The target is endolysin.

Target sequence: MAKFKLNEQRRAFLDAIAYCEGTDNGRQQTRNHGYDVVVGGSLFSDYSKHPDRLVRLRPGLSSTAAGRYQLLSRYYDVYKKQLGLPDFGPDSQDQIALQQISERKALEDIDAGRIESAVAKCNKTWASLPGSPYGQHTYSMAVFLEQFRKAGGKVAA

Starting nanobody, numbered sequentially along the chain: QVQLVESGGGMVQPGGSLRLSCAASGFDFSYYSFSWVRRAPGKGPEWVSYINDLGLQTLYADSVKGRFTISRDNAKNTLYLQMNSLKPEDTALYYCARHLGASDYLDYWGQGTQVTVSS

Structure prediction before any mutation:
Amino acid sequence: MAKFKLNEQRRAFLDAIAYCEGTDNGRQQTRNHGYDVVVGGSLFSDYSKHPDRLVRLRPGLSSTAAGRYQLLSRYYDVYKKQLGLPDFGPDSQDQIALQQISERKALEDIDAGRIESAVAKCNKTWASLPGSPYGQHTYSMAVFLEQFRKAGGKVAA
Amino acid sequence: QVQLVESGGGMVQPGGSLRLSCAASGFDFSYYSFSWVRRAPGKGPEWVSYINDLGLQTLYADSVKGRFTISRDNAKNTLYLQMNSLKPEDTALYYCARHLGASDYLDYWGQGTQVTVSS
Repeated sequence: MAKFKLNEQRRAFLDAIAYCEGTDNGRQQTRNHGYDVVVGGSLFSDYSKHPDRLVRLRPGLSSTAAGRYQLLSRYYDVYKKQLGLPDFGPDSQDQIALQQISERKALEDIDAGRIESAVAKCNKTWASLPGSPYGQHTYSMAVFLEQFRKAGGKVAA
Repeated sequence: QVQLVESGGGMVQPGGSLRLSCAASGFDFSYYSFSWVRRAPGKGPEWVSYINDLGLQTLYADSVKGRFTISRDNAKNTLYLQMNSLKPEDTALYYCARHLGASDYLDYWGQGTQVTVSS
């Protein structure tokens, strides 16, 4: 009874987000495609809930981000209730990310292959995405599109 | 030069209401999430409420749930906290604070507005 269908375009977009967030990029150690990654690179094993670990990344910056799409712990209970999720497992993490994309009104763009538009709408949710306005490290649109296409996504002309 | 300026504090009797405002300037308000944080006399900061940049997700400390409502008006670059059914323990200096990007860290704070609830 998942709220969102996970078609090939949506899967490819999520895979490109995971690449940019550093959880599933061929360099981050993971036992499960980045679904078990805590910010800073450590892993968790209990998918019954968000791990809620506060990690000090540098002086003045800490984060609780966890999972494939680096969800902050403060969002988990709200999305769990909103979507009727049983846990923080891979399927639940995908549903939360798709709900966040839906809030940005980007699902149709993704399905239609308007990927640059979808990224511009979503880059306030994931600060590593191209054009994100926060002055943090971002990937180029070229890199995002490469990962999207490698994951089977189709970009409209 | 990020600026956050709170207003709307004052003295009120228990059971009363106040509406706090936080006027933002020097940055694109619509890109950021915000929290209200309060500091009671002799105590450290206590997180009160949170709202995301779209205004779609709101969170409250258990001590204020059902009594306080956070909101925002992105067209006016203003954050609000409606405080109803005020209690003496709500007496504090109230700050609005901006979240750094999509993070838990609060990078800019206002000067605060005083709320005093006393009979």

All structures and binding outcomes here were predicted by computer, not measured.

## Round 1: L54E

Predicted binding for the L54E variant was far weaker than for the starting design. L54, in the binder's CDR2, had rested against target E103 and R104, and with glutamate there the binder could not be placed reliably. A negative charge beside E103 may have cost more than any attraction to R104 could repay.

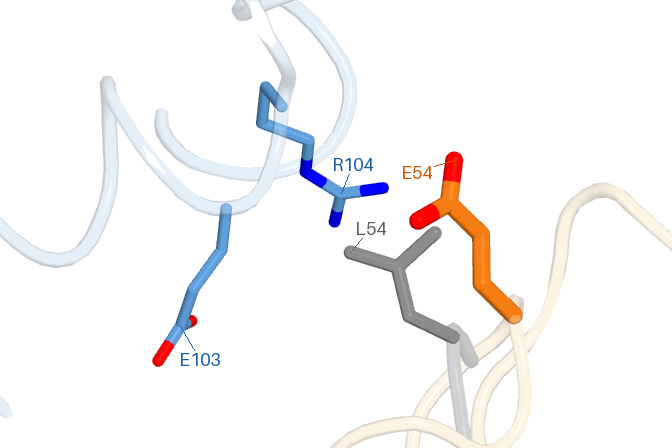
L54E beside target E103 and R104, with the old side chain gray, the new one orange and target residues blue. In every panel, a dashed line is a polar contact in that particular model; some don't hold up in repeat predictions, and the text doesn't count them.

## Round 2: L100F

The modelled interaction was essentially undisturbed by L100F. In CDR3, leucine had only grazed target Q136, whereas the larger phenylalanine lay against it. The added contact brought no evident benefit, so leucine stayed.

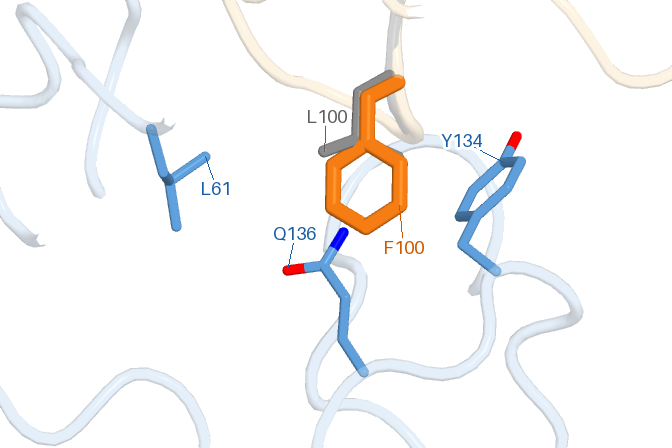
L100F with target L61, Y134 and Q136.

## Round 3: D104T

Introducing D104T into the binder sharply decreased its predicted affinity. D104, in CDR3, had formed a salt bridge with target R74 and hydrogen bonds to the side chain and backbone of target T64. Threonine has no charge to pair with arginine, which may explain why no dependable binding arrangement emerged.

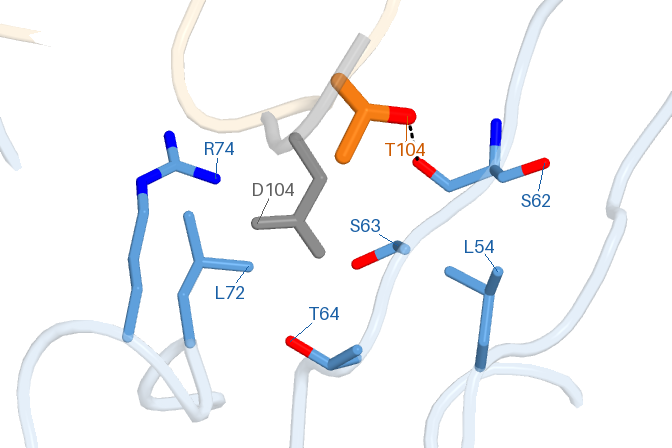
D104T with target L54, S62, S63, T64, L72 and R74.

## Round 4: Q57I

Q57I was flagged by the prediction as probably far tighter than the running best. In CDR2, glutamine had touched target Y79 and hydrogen-bonded to Q82 and E103. Isoleucine gave up those bonds and nestled against both Y75 and Y79. Exposed hydrogen bonds compete with water, so covering these aromatic rings with a hydrophobic side chain was plausibly the better trade. Q57I was carried forward.

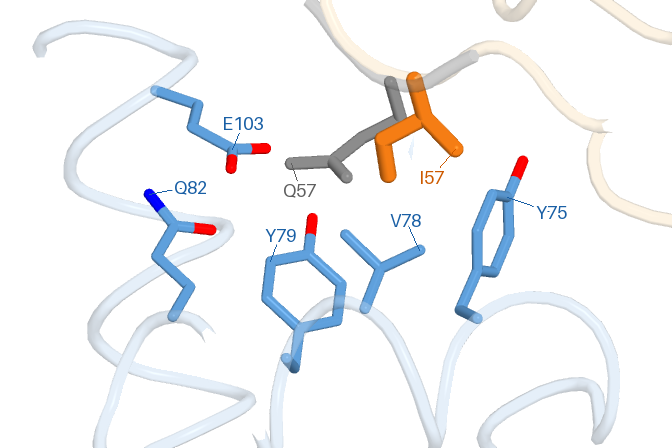
Q57I with target Y75, V78, Y79, Q82 and E103.

## Round 5: Y31I

What Y31I did, basically, was leave predicted binding as it was. Like tyrosine, isoleucine at this CDR1 position lay against target K124 and P133 and made a backbone hydrogen bond to Y134. It also leaned on Y134, to no clear advantage, and tyrosine was retained.

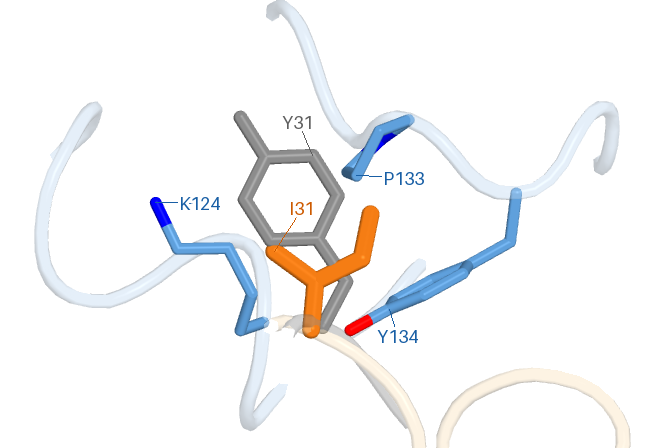
Y31I with target K124, P133 and Y134.

## Round 6: D104N

With D104N applied, binding was expected to be greatly reduced. Asparagine made a hydrogen bond to target R74 in place of the salt bridge, and the bonds to T64 disappeared. Because asparagine is close to aspartate in size and shape, the loss pointed to the charged carboxylate as the important feature.

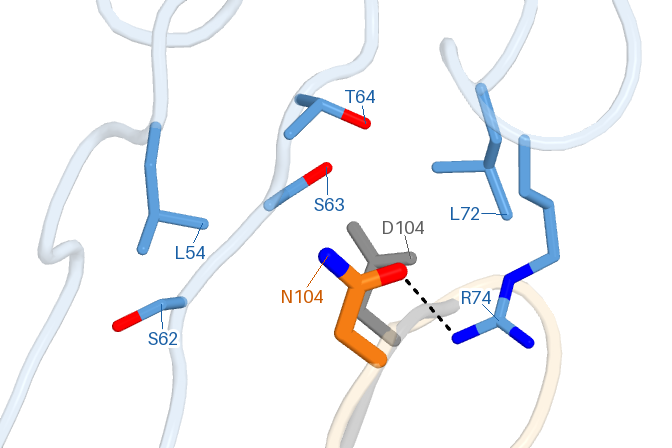
D104N with target L54, S62, S63, T64, L72 and R74.

## Round 7: D104S

Computed binding strength for the D104S variant was far lower than for the running best. Serine also hydrogen-bonded to target R74, with neither the salt bridge nor the bonds to T64. Polarity alone was apparently not enough at this position.

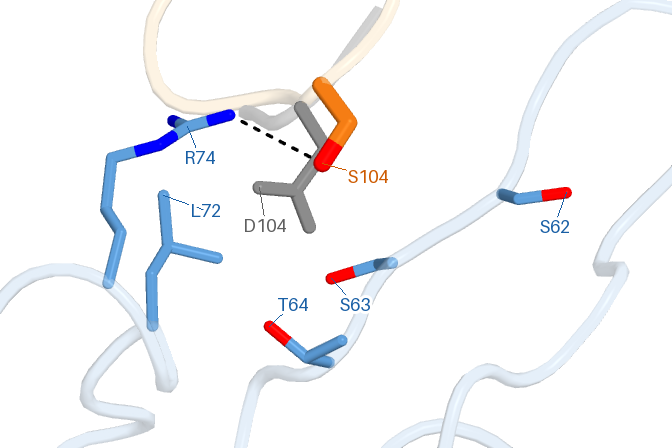
D104S with target S62, S63, T64, L72 and R74.

## Round 8: D53Q

The predicted interaction was severely undermined by D53Q. D53, in CDR2, had formed a salt bridge with target R104. The longer, neutral glutamine instead hydrogen-bonded to target Y134 and the backbone of K124, which seemingly could not make up for the lost charge pair.

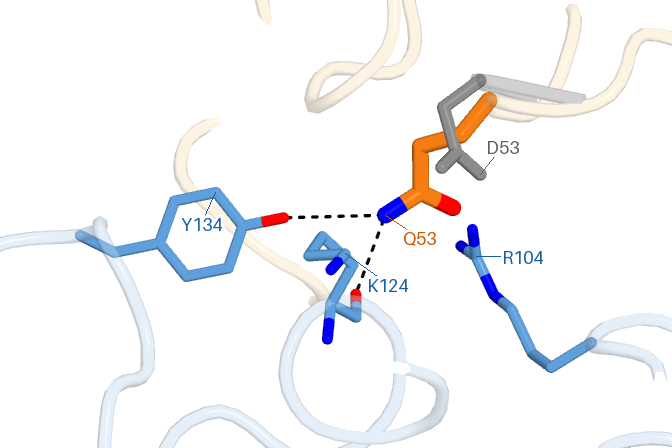
D53Q with target R104, K124 and Y134.

## Round 9: D53W

Introducing D53W greatly decreased the binder's computed affinity. Tryptophan removed the charge that had paired with target R104, and the model found no trustworthy placement for the binder. Its bulk may have added to the trouble, although the lost charge was what it shared with glutamine.

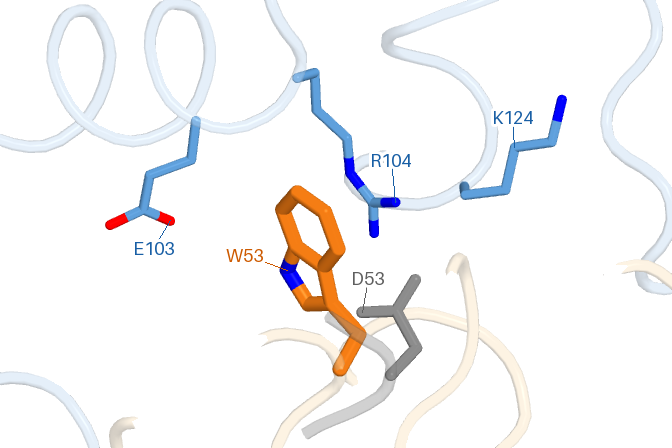
D53W with target E103, R104 and K124.

## Round 10: L56K

L56K came out of the prediction as probably looser than the running best. In CDR2, lysine lay against target E103 just as leucine had, without forming a salt bridge. The contacts did not explain the decline.

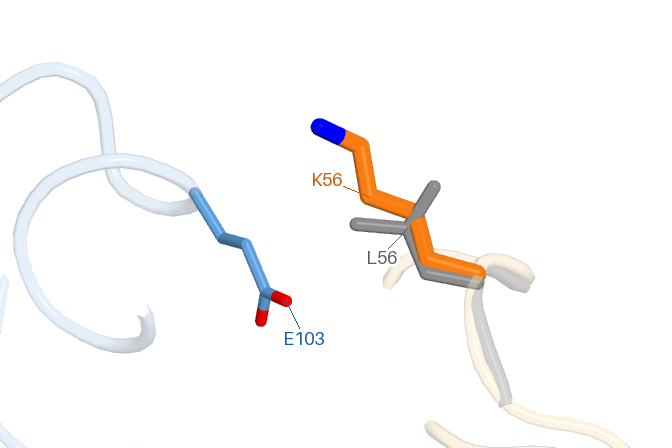
L56K with target E103.

## Round 11: A102P

What A102P did was boost predicted binding. Alanine, in CDR3, had only brushed target L72 and T125, while proline settled against T125, A127 and Y134. Its ring probably filled this space better, and by restricting the backbone it may also have steadied the loop. A102P joined Q57I in the running best.

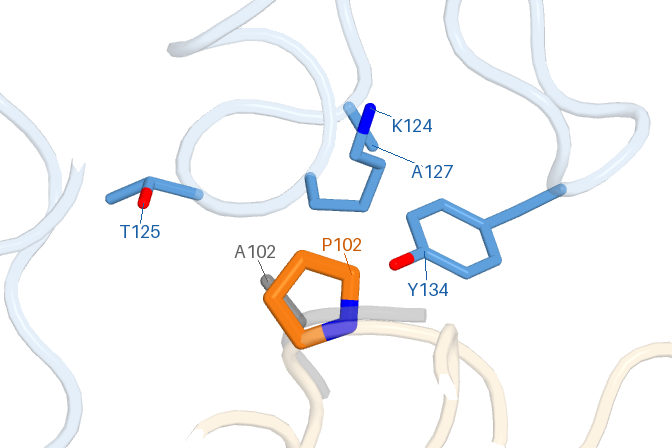
A102P with target K124, T125, A127 and Y134.

## Round 12: H99Y

With H99Y applied, modelled binding was enhanced. In the running best, H99 of CDR3 made only marginal contact with target R74, whereas tyrosine lay against it, as aromatic rings often do with arginine. Nearby, binder S103 regained a backbone hydrogen bond to R74 seen in the starting design. Binder D104 gained contact with target S63 and a backbone-to-backbone hydrogen bond with S62. The benefit may therefore have come partly from better seating of the loop. H99Y was carried forward.

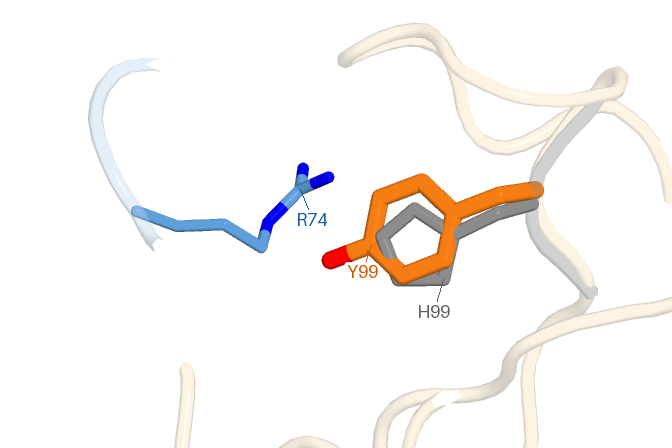
H99Y with target R74.

## Round 13: Y50F

Predicted binding for the Y50F variant seemed level with the running best. The CDR2 ring still lay against target R74 and Y75. Removing its hydroxyl cost a hydrogen bond to Y75, while binder N52 gained contact with that residue. The hydroxyl appeared dispensable, but the mutation was not kept.

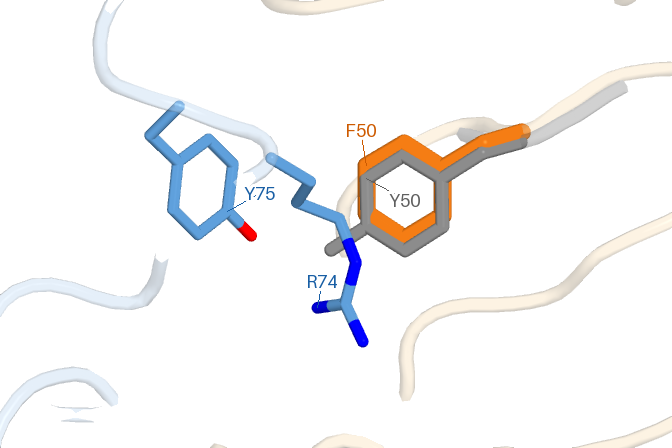
Y50F with target R74 and Y75.

## Round 14: Y99D

Owing to Y99D, the computed interaction was badly weakened. Aspartate formed a salt bridge with target R74, but the ring contact was gone, and binder D104 lost its backbone bond with target S62 and its close fit against T64. A new charge pair was apparently worth less than the tyrosine ring and the loop arrangement that came with it.

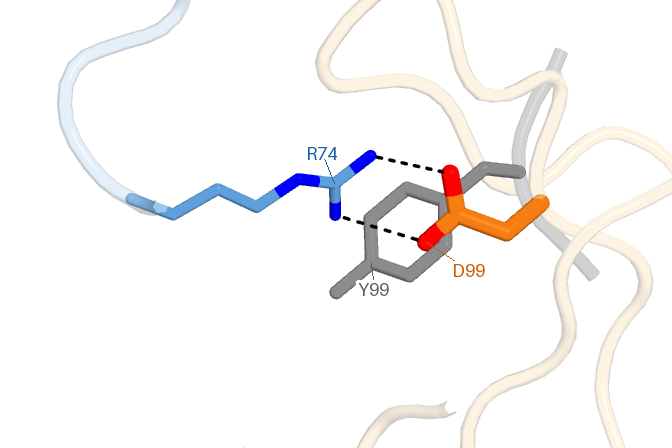
Y99D with target R74.

## Round 15: Y105V

Introducing Y105V left predicted affinity about unchanged. Tyrosine, in CDR3, had covered target G60 and L61. Valine reached only L61, and binder D104 lost its backbone bond with target S62. That this was tolerated suggested that losing the same bond was not, by itself, behind the drop with Y99D. Tyrosine stayed.

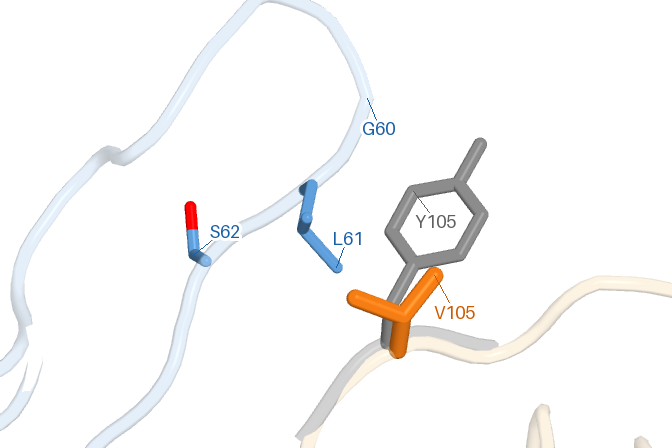
Y105V with target G60, L61 and S62.

## Round 16: Y31F

Y31F was predicted to be practically indistinguishable from the running best. Phenylalanine preserved the contacts with target K124 and P133 and the backbone hydrogen bond to Y134. Together with Y31I, this suggested that neither the hydroxyl nor an aromatic ring was required. The mutation was not carried forward.

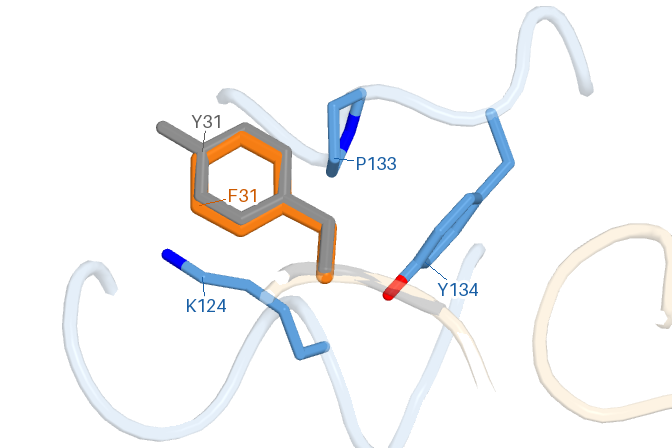
Y31F with target K124, P133 and Y134.

## Round 17: Y105S

Y105S basically left modelled binding where it was. Serine exchanged the ring's contacts with target G60 and L61 for hydrogen bonds to the backbone of G60 and S62. The trade seemed roughly even, and the running best stood.

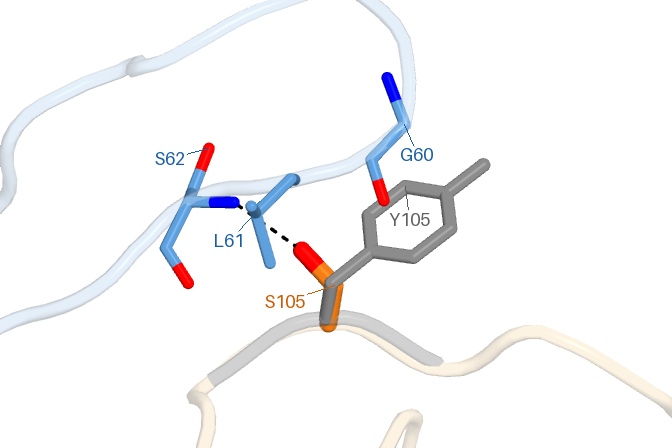
Y105S with target G60, L61 and S62.

## The overall best and what the target wants

The best design carried Q57I/H99Y/A102P and was predicted to bind far better than the start, with a confidently modelled interface.

Final sequence: QVQLVESGGGMVQPGGSLRLSCAASGFDFSYYSFSWVRRAPGKGPEWVSYINDLGLITLYADSVKGRFTISRDNAKNTLYLQMNSLKPEDTALYYCARYLGPSDYLDYWGQGTQVTVSS

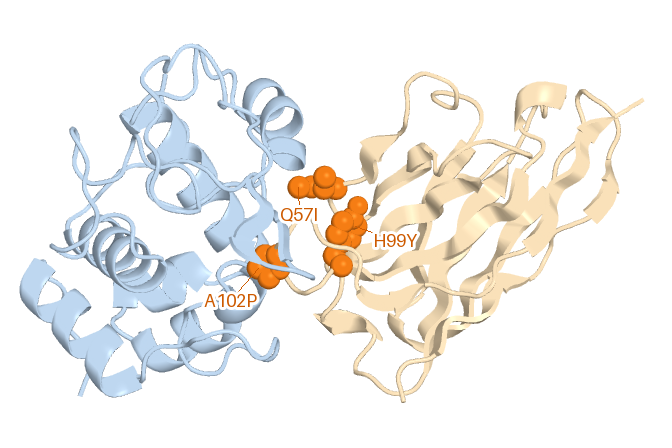
The final complex, with the target pale blue, the binder pale orange and the side chains of Q57I/H99Y/A102P as orange spheres.

The predictions favored aspartate at binder positions 53 and 104, the first paired with target R104 and the second with target R74 and T64. Around these anchors they favored close-fitting side chains: hydrophobic isoleucine at 57 against target Y75, V78 and Y79, a tyrosine ring at 99 against R74, and proline at 102 against T125, A127 and Y134.

Other binder positions were more forgiving. Position 31 accepted other hydrophobic residues, 50 and 100 accepted phenylalanine, and 105 accepted valine or serine, all without clear predicted gain.

The predictions argued against neutral replacements for either aspartate, and against glutamate at binder position 54, lysine at 56 or aspartate at 99. Each of those last positions lay beside an oppositely charged target residue, yet leucine at 54 and 56 and tyrosine at 99 were preferred. A nearby opposite charge was therefore not enough to make a charged mutation favorable.